# Side-chain replacements in a minibinder for a RimJ/RimL family N-acetyltransferase

Target, the RimJ/RimL family protein N-acetyltransferase of Nocardioides aurantiacus: MADLDGVPWPPAPIRTPRLLLRRPAASDRDGVIELLCSEAATRYLGGPQSRADLSLTLPQGPTGRPGVFTIEANRQFVGTVSFDRRDASRPGHVRASGLEIEVSYAVLPDELGNGYGAEALAGALGWVAQVMPREPVVLCTQTANRASMRVAEQAGFLEVARFEEFDAEQWFGVRQPEGATA

Starting binder, 73 residues: MSEIEKIEEILFKYLARFPNPFLEILLDWFLGDDDDDDDDDDDDDKKSRKLFKKLFKMYKEAQKEKQKEKKKQ

Backbone model:
């Protein structure tokens, strides 16, 4: 669960050249099901769900939980980007207290190759830098997911650790707040 | 397969992996803030959320028991 205490939720939508990062809405239901059912989108994230099971059980609309944005391109759902606080008990931290702001994203397979993940991540990072200007942001991804590592590097994350977690080697990077290393 | 078993399968697939944007999506659609919402409800959406909430609480309690066992070692 995302814990973004002190940040008003929902924020105003975040605009990038091609994307809108906005609050999730009931109209996202079909896109959410498609994303969760996609083998390609879930390959490094626990694998796909059954479409029939999700169609039956997923509620008709979201509850408005803080930390989750829908990525929209041309008025169509293309994925999600979310923020959470990194649990202090896990490996990978840039401060002793843990609880760093952690970002993750997922994009529909048919939308891969357009640079939407990188664009969405950059927009989200710009927003968090405004609302939490003193917070480092961290990102963790499997080293097998080379595309995700490249997107993180393009967004300014620098590798600070690798470690074993969930039976896979993890890449752990940080994007420092502006001026932190001056 | 019952509705509870289907919801349990959905939860189980992602609970072992963190961070996981799909778990965050599931929590957003099934469960609001950590505050309890009204649990006594007859709507189909609220029944699914109620079942998910019960299973998620069971999962969190099981994790607390594992943490207690680790501290004893």
């Amino acid at each position: 669960m995302a814990d973004l205490d002190g940040v008003p939720w929902p924020p105003a939508p975040i605009r990038t050249p091609r994307l809108l990062l906005r609050r999730p809405a009931a109209s996202d239901r079909d896109g959410v099901i498609e994303l969760l059912c996609s083998e390609a989108a879930t390959r490094y994230l626990g694998g796909p769900q059954s479409r029939a099971d999700l169609s039956l059980t997923l509620p008709q609309g979201p509850t408005g939980r803080p930390g989750v944005f829908t990525i929209e391109a041309n008025r169509q759902f293309v994925g999600t980007v979310s923020f959470d606080r990194r649990d202090a008990s896990r490996p990978g931290h840039v401060r002793a207290s843990g609880l760093e702001i952690e970002v993750s994203y997922a994009v529909l397979p048919d939308e891969l190759g357009n640079g939407y993940g990188a664009e969405a991540l950059a927009g989200a990072l710009g927003w968090v830098a405004q609302v939490m200007p003193r917070e480092p942001v961290v990102l963790c991804t499997q080293t097998a997911n080379r595309a995700s590592m490249r997107v993180a590097e393009q967004a300014g994350f620098l590798e600070v650790a690798r470690f074993e977690e969930f039976d896979a080697e993890q890449w752990f990077g940080v994007r420092q707040p502006e001026g932190a290393t001056a | 397969m019952s509705e509870i078993e289907k919801i349990e399968e959905i939860l189980f697939k992602y609970l072992a992996r963190f961070p996981n944007p799909f778990l965050e999506i599931l929590l957003d659609w099934f469960l609001g803030d950590d505050d309890d919402d009204d649990d006594d409800d007859d709507d189909d959406d609220k029944k699914s959320r109620k079942l998910f909430k019960k299973l998620f609480k069971m999962y969190k309690e099981a994790q607390k028991e594992k943490q207690k066992e680790k501290k004893k070692q």

The site spans target helices bearing V32, L36 and T57, strands bearing V68 and T80, and loops around L45 and P59–R65. The binder meets it mainly through its first two helices. All structures and outcomes here come from computation, and no affinity is measured. Each variant is compared with the parent sequence, meaning the best design up to that point. Residues belong to the binder unless assigned to the target.

## 1. I10L, I25Q, L27E, G32I

I10 rests on target Q49 and L54, I25 on target V32 and T80, and L27 on target R65, to which the G32 backbone hydrogen-bonds. After these replacements, the binder is predicted to hold the target more loosely than the parent sequence does. No reliable pose emerges. A polar side chain at 25 may suit its largely nonpolar surroundings poorly, but the cause is unresolved.

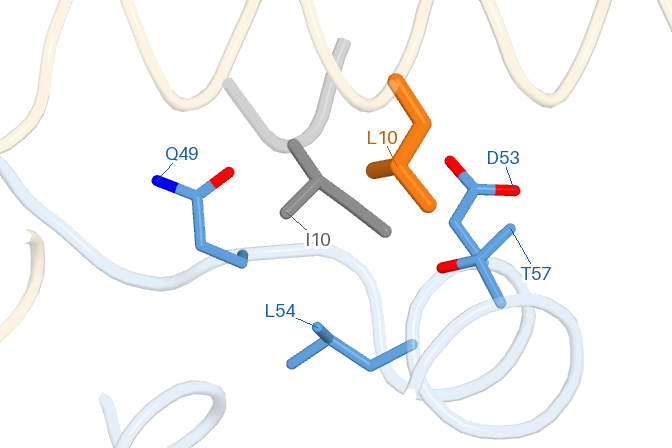
I10L near target Q49, D53, L54 and T57, with the old side chain gray, the new one orange and target residues blue. Here and below, any dashes link polar atoms that lie close in one sampled model; the description keeps to bonds found in a majority of the models.

## 2. P21Q, D28A, K64R, Q67N

P21 contacts target L45, S104 and Y105, and D28 hydrogen-bonds to target T63–R65. K64 and Q67 lack steady partners. The predicted binding outcome is a gain, and all four replacements are carried forward.

A28 keeps the backbone bonds to target T63 and adds contact with target V68, while Q21 stays on target L45 and S104. R64 forms a salt bridge with target D87, and N67 hydrogen-bonds to target S89. Both the added polar contacts and the removal of charge near a valine could help.

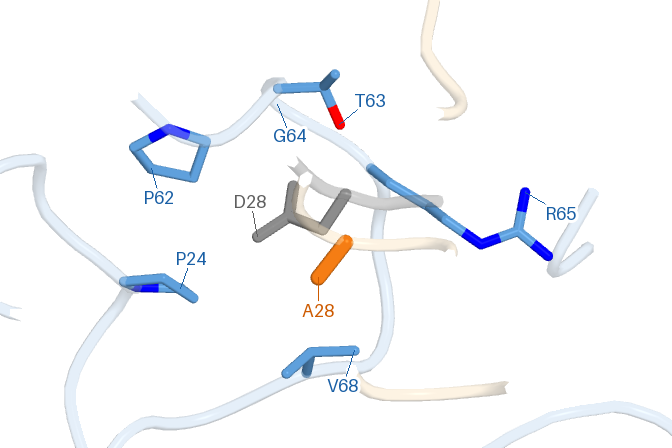
D28A near target T63, G64, R65 and V68.

## 3. P19S, L31F

P19 lies against target F166, and L31 bonds to target T63 through its backbone. The predicted affinity is about the same, so the parent sequence stands. S19 hydrogen-bonds to the target L45 backbone. F31 preserves the T63 bond, which needs no particular side chain.

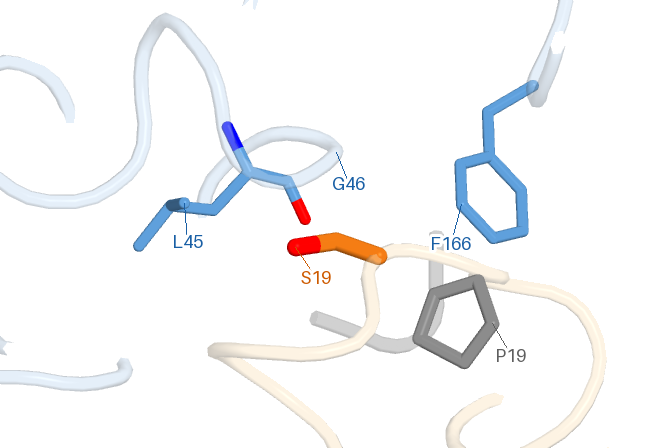
P19S near target L45, G46 and F166.

## 4. F18V, F22M

F18 touches target F166, and F22 sits among target L36, T42, L45 and Q49. This pair yields a binder expected to grip about as firmly, and is not retained. V18 has no lasting contact, while M22 still reaches target L36, T42 and L45. Neither aromatic ring appears essential.

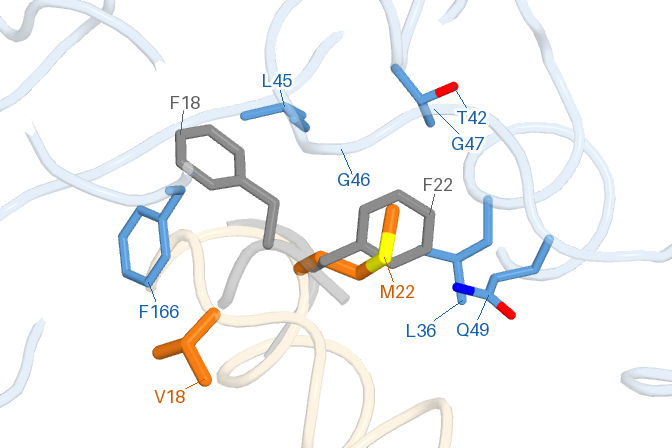
F22M and F18V near target L36, T42, L45, Q49 and F166.

## 5. A28V, W29Y, R49E, N67T

A28 adjoins target T63 and V68, and W29 nestles between target A26–V32 and L58–P62. R49 hydrogen-bonds to the target G61 backbone, and N67 to target S89. The variant is predicted to hold on far more loosely than the parent sequence, with no dependable pose. Shrinking the widely contacting tryptophan is one plausible cause, though crowding at 28 or charge reversal at 49 could also contribute.

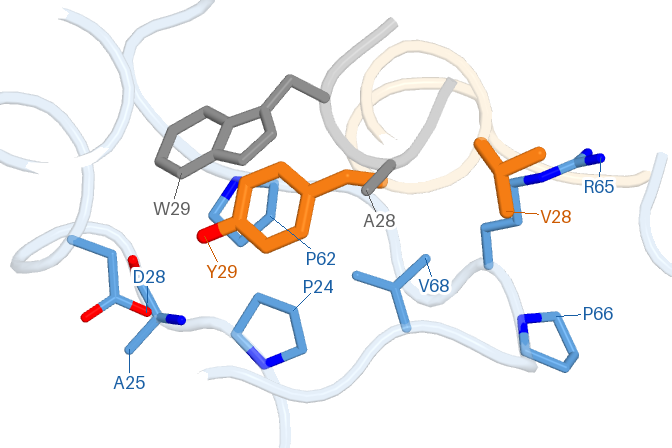
W29Y and A28V laid onto the earlier design's pose, near target P24, D28, P62 and V68.

## 6. P19R, N20P

P19 contacts target F166, while N20 only grazes target R90 and F166. Relative to the parent sequence, the computed binding outcome is a gain, and both replacements are kept.

R19 makes a backbone-to-backbone hydrogen bond with target L45 and lies along target G46 and F166. P20 settles against target R90 and F166, and K13 pairs with target D53. Moving the proline frees a backbone NH at 19 and may steady the start of helix 2.

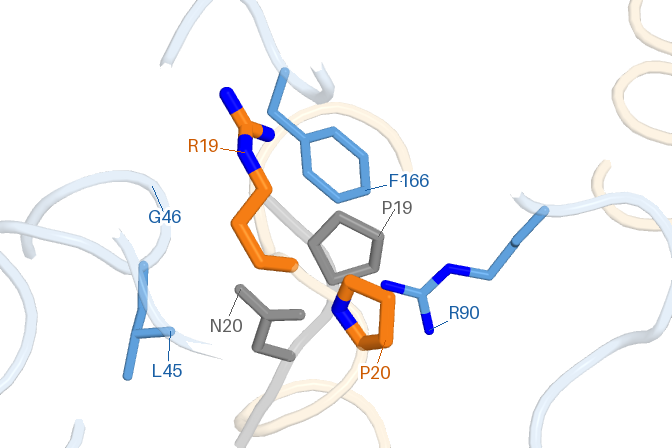
P19R and N20P near target L45, G46, R90 and F166.

## 7. F22L, E24I

F22 contacts target L36, A41, T42, L45 and A106. E24 forms a salt bridge with target R65 but lies near the like-charged target D84. The predicted affinity is higher, and this variant becomes the parent sequence.

L22 retains target L36, T42 and L45, and I24 fits against target V68, S82 and D84. Relief of charge repulsion and added nonpolar packing may outweigh the lost salt bridge, although the two replacements are not tested separately.

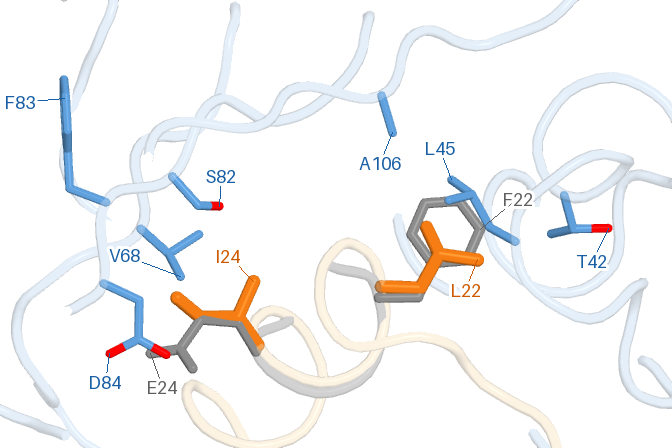
E24I and F22L near target T42, L45, V68, S82 and D84.

## 8. F30N, D33P

F30 rests on target L58 and P59, and D33 skims target G64–P66. The resulting binder is modelled to grip about as firmly, leaving the parent sequence in place. N30 keeps only target P59, and P33 remains peripheral. A new bond from the G32 backbone to target R65 may offset the lost packing.

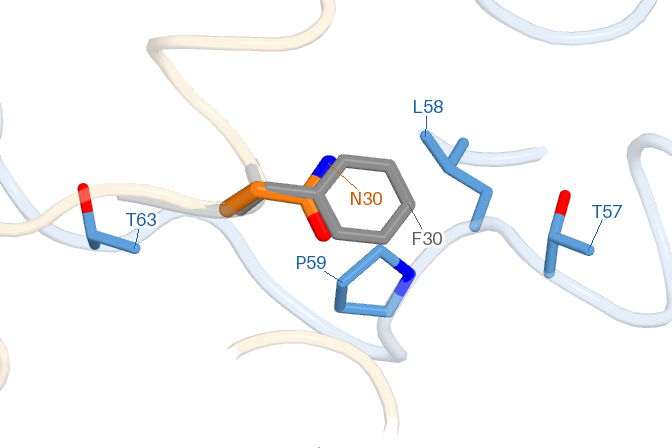
F30N near target T57, L58, P59 and T63.

## 9. Y14L, R17E, R19Q, Q21E

Y14 lies on target Q49, L54 and T57, hydrogen-bonding to target D53, L54 and T57. R17 is marginal, R19 bonds to the target L45 backbone, and Q21 to that of target C140. The variant is predicted to hold on more loosely than the parent sequence.

L14, Q19 and E21 lose those hydrogen bonds, and E21 brings negative charge near target E102. A new bond from E17 to target Q49 apparently does not compensate.

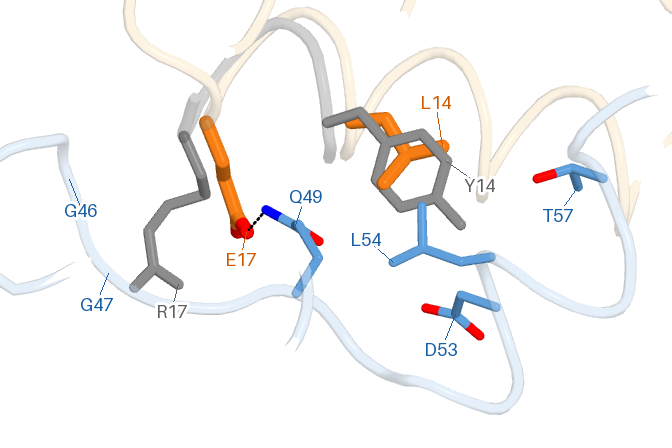
Y14L and R17E near target Q49, D53, L54 and T57.

## 10. E3K, F18M, G32P, R49K

E3 has no stable partner, and G32 brushes target T63 and R65. F18 now contacts target L36 and Q49, while R49 touches target P59 and T63 and bonds to target G61. The predicted binding outcome is a wash, and nothing is carried forward.

M18 keeps the same partners, K3 and P32 stay marginal, and K49 retains only target P59. The G61 bond therefore seems dispensable.

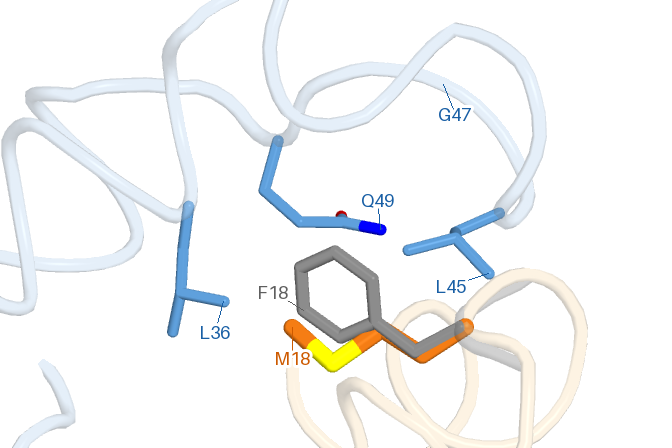
F18M near target L36, L45, G47 and Q49.

## 11. F18H, I25T

F18 lies against target L36 and Q49, and I25 against target T80. After these replacements, the predicted affinity is far lower than that of the parent sequence.

H18 loses both partners, and T25 hydrogen-bonds to target T80. Helix 1 contacts also shift, breaking the salt bridge from K13 to target D53. Since valine and methionine are tolerated at 18, polarity at either position is a likelier cause than loss of the phenyl ring.

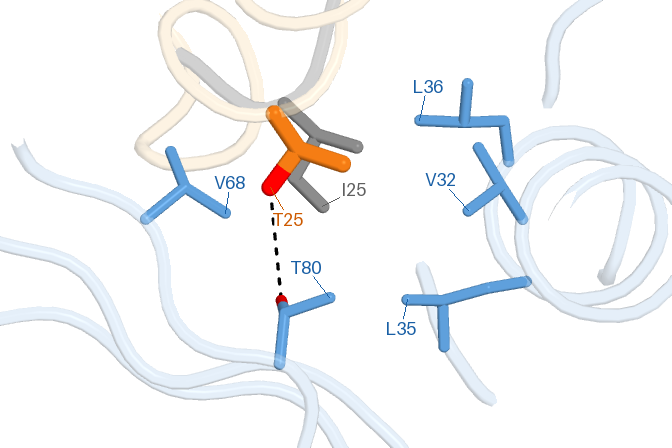
I25T near target V32, L35, L36, V68 and T80.

## 12. L31M, S48V

L31 bonds through its backbone to target T63 and leans on target R65, while S48 scarcely reaches target T57. The variant is expected to grip about as firmly as the parent sequence, which stands. M31 keeps the backbone bond but loses the R65 contact, suggesting that this packing matters little. V48 stays at the periphery.

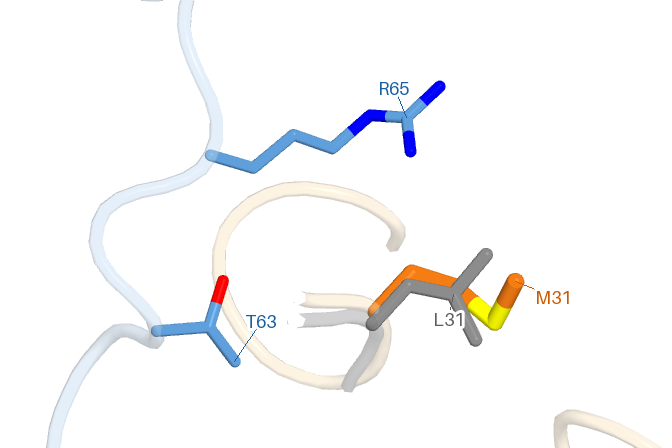
L31M near target T63 and R65.

## 13. P20V, L22V, A28V, N67D

P20 contacts target R90 and F166, and L22 target L36, T42 and L45. A28 adjoins target T63 and V68, and N67 bonds to target S89. The binder is predicted to hold on far more loosely than the parent sequence does.

V20 exchanges its partners for target M1, V22 loses target T42, and D67 loses the S89 bonds. V28 keeps the T63 bonds and also meets target P24. Both variants carrying A28V fare very poorly, hinting at limited room, but neither isolates it.

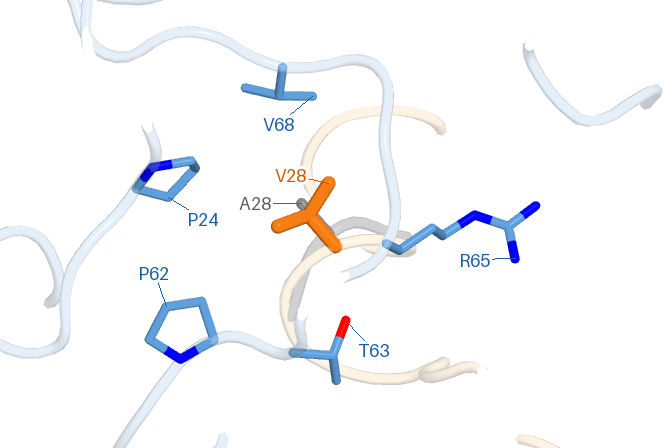
A28V near target P24, P62, T63 and V68.

## 14. Y14F, L22Y, L31D, D33Q

Y14 hydrogen-bonds to target D53, L54 and T57, and L22 contacts target L36, T42 and L45. L31 touches target T63 and R65, and D33 grazes target G64–P66. Against the parent sequence, the computed binding outcome is a loss.

F14 makes no hydrogen bonds, and Q33 has no steady contact. Y22 gains a bond to the target A41 backbone, and D31 a salt bridge with target R65, yet the variant still falls short. As with Y14L, the missing hydroxyl is a plausible cause.

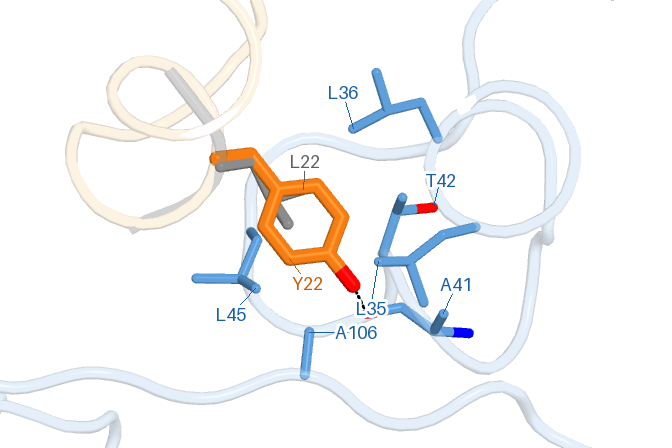
L22Y near target L36, A41, T42, L45 and A106.

## 15. L31I, D33Q, D45T, R49K

L31 contacts target T63 and R65, and D33 is peripheral. D45 and R49 touch target P59 and bond to the backbone of target Q60 and G61, respectively. The predicted affinity is essentially unchanged, and the parent sequence is retained.

I31 preserves the T63 bond, and Q33 reaches target P66. T45 disengages and K49 keeps only target P59, so these helix 3 hydrogen bonds appear to contribute little.

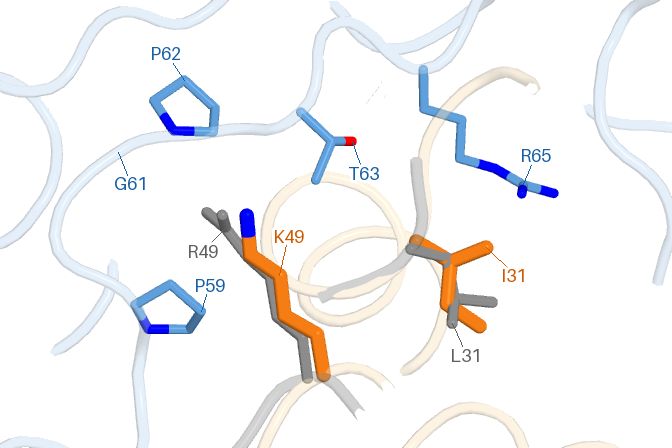
R49K and L31I near target P59, G61, T63 and R65.

## 16. I25G, N67E

I25 rests on target T80, and N67 hydrogen-bonds to target S89. This pair yields a binder predicted to grip less firmly than the parent sequence.

G25 only brushes target V68 and S82, E67 touches target S89 without bonding, and L26 loses target L36. Glycine removes nonpolar bulk and may loosen helix 2, although the lost S89 bonds could also matter.

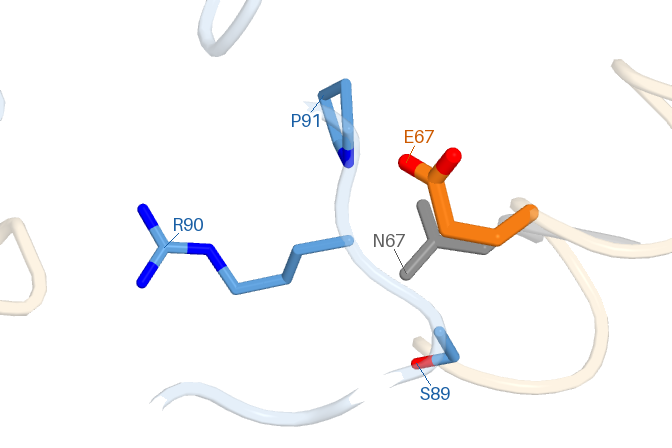
N67E near target S89, R90 and P91.

## Final design and target preferences

The best design overall is variant 7, which carries P19R, N20P, P21Q, F22L, E24I, D28A, K64R and Q67N: MSEIEKIEEILFKYLARFRPQLLIILLAWFLGDDDDDDDDDDDDDKKSRKLFKKLFKMYKEAQREKNKEKKKQ

It is predicted to bind far better than the starting design, with a confidently modelled interface. In this model, K60 rather than R64 pairs with target D87.

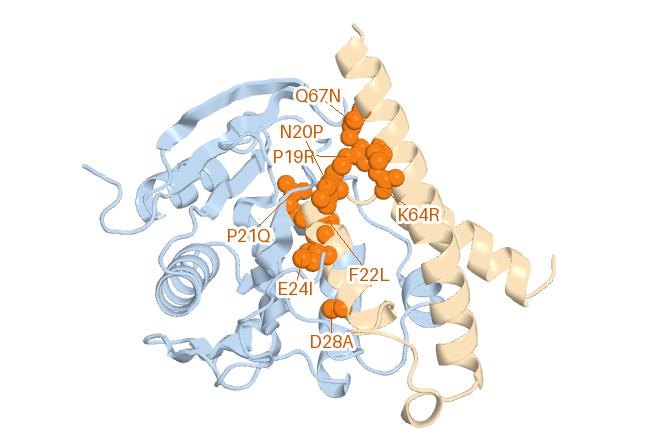
The final complex, with the target pale blue, the binder pale orange and side chains that differ from the start as orange spheres.

The predictions favor a largely nonpolar helix 2: leucine at 22 against target L36 and L45, isoleucine at 24 and 25 over the target strands, a small alanine at 28, and tryptophan at 29 between target V32 and the P59–P62 loop. Around this core they favor tyrosine at 14 for hydrogen bonds near target T57, arginine and proline at 19 and 20 beside target L45 and F166, and asparagine at 67 for target S89. The target T63 contact at 31 uses the backbone and accepts several nonpolar side chains, while positions 30, 33, 45 and 48 appear permissive.

The predictions disfavor polar residues or glycine at 25, valine at 28, loss of the hydroxyl at 14, and acidic side chains near target D84 or E102. Because every variant combines replacements, these preferences remain inferences about individual positions.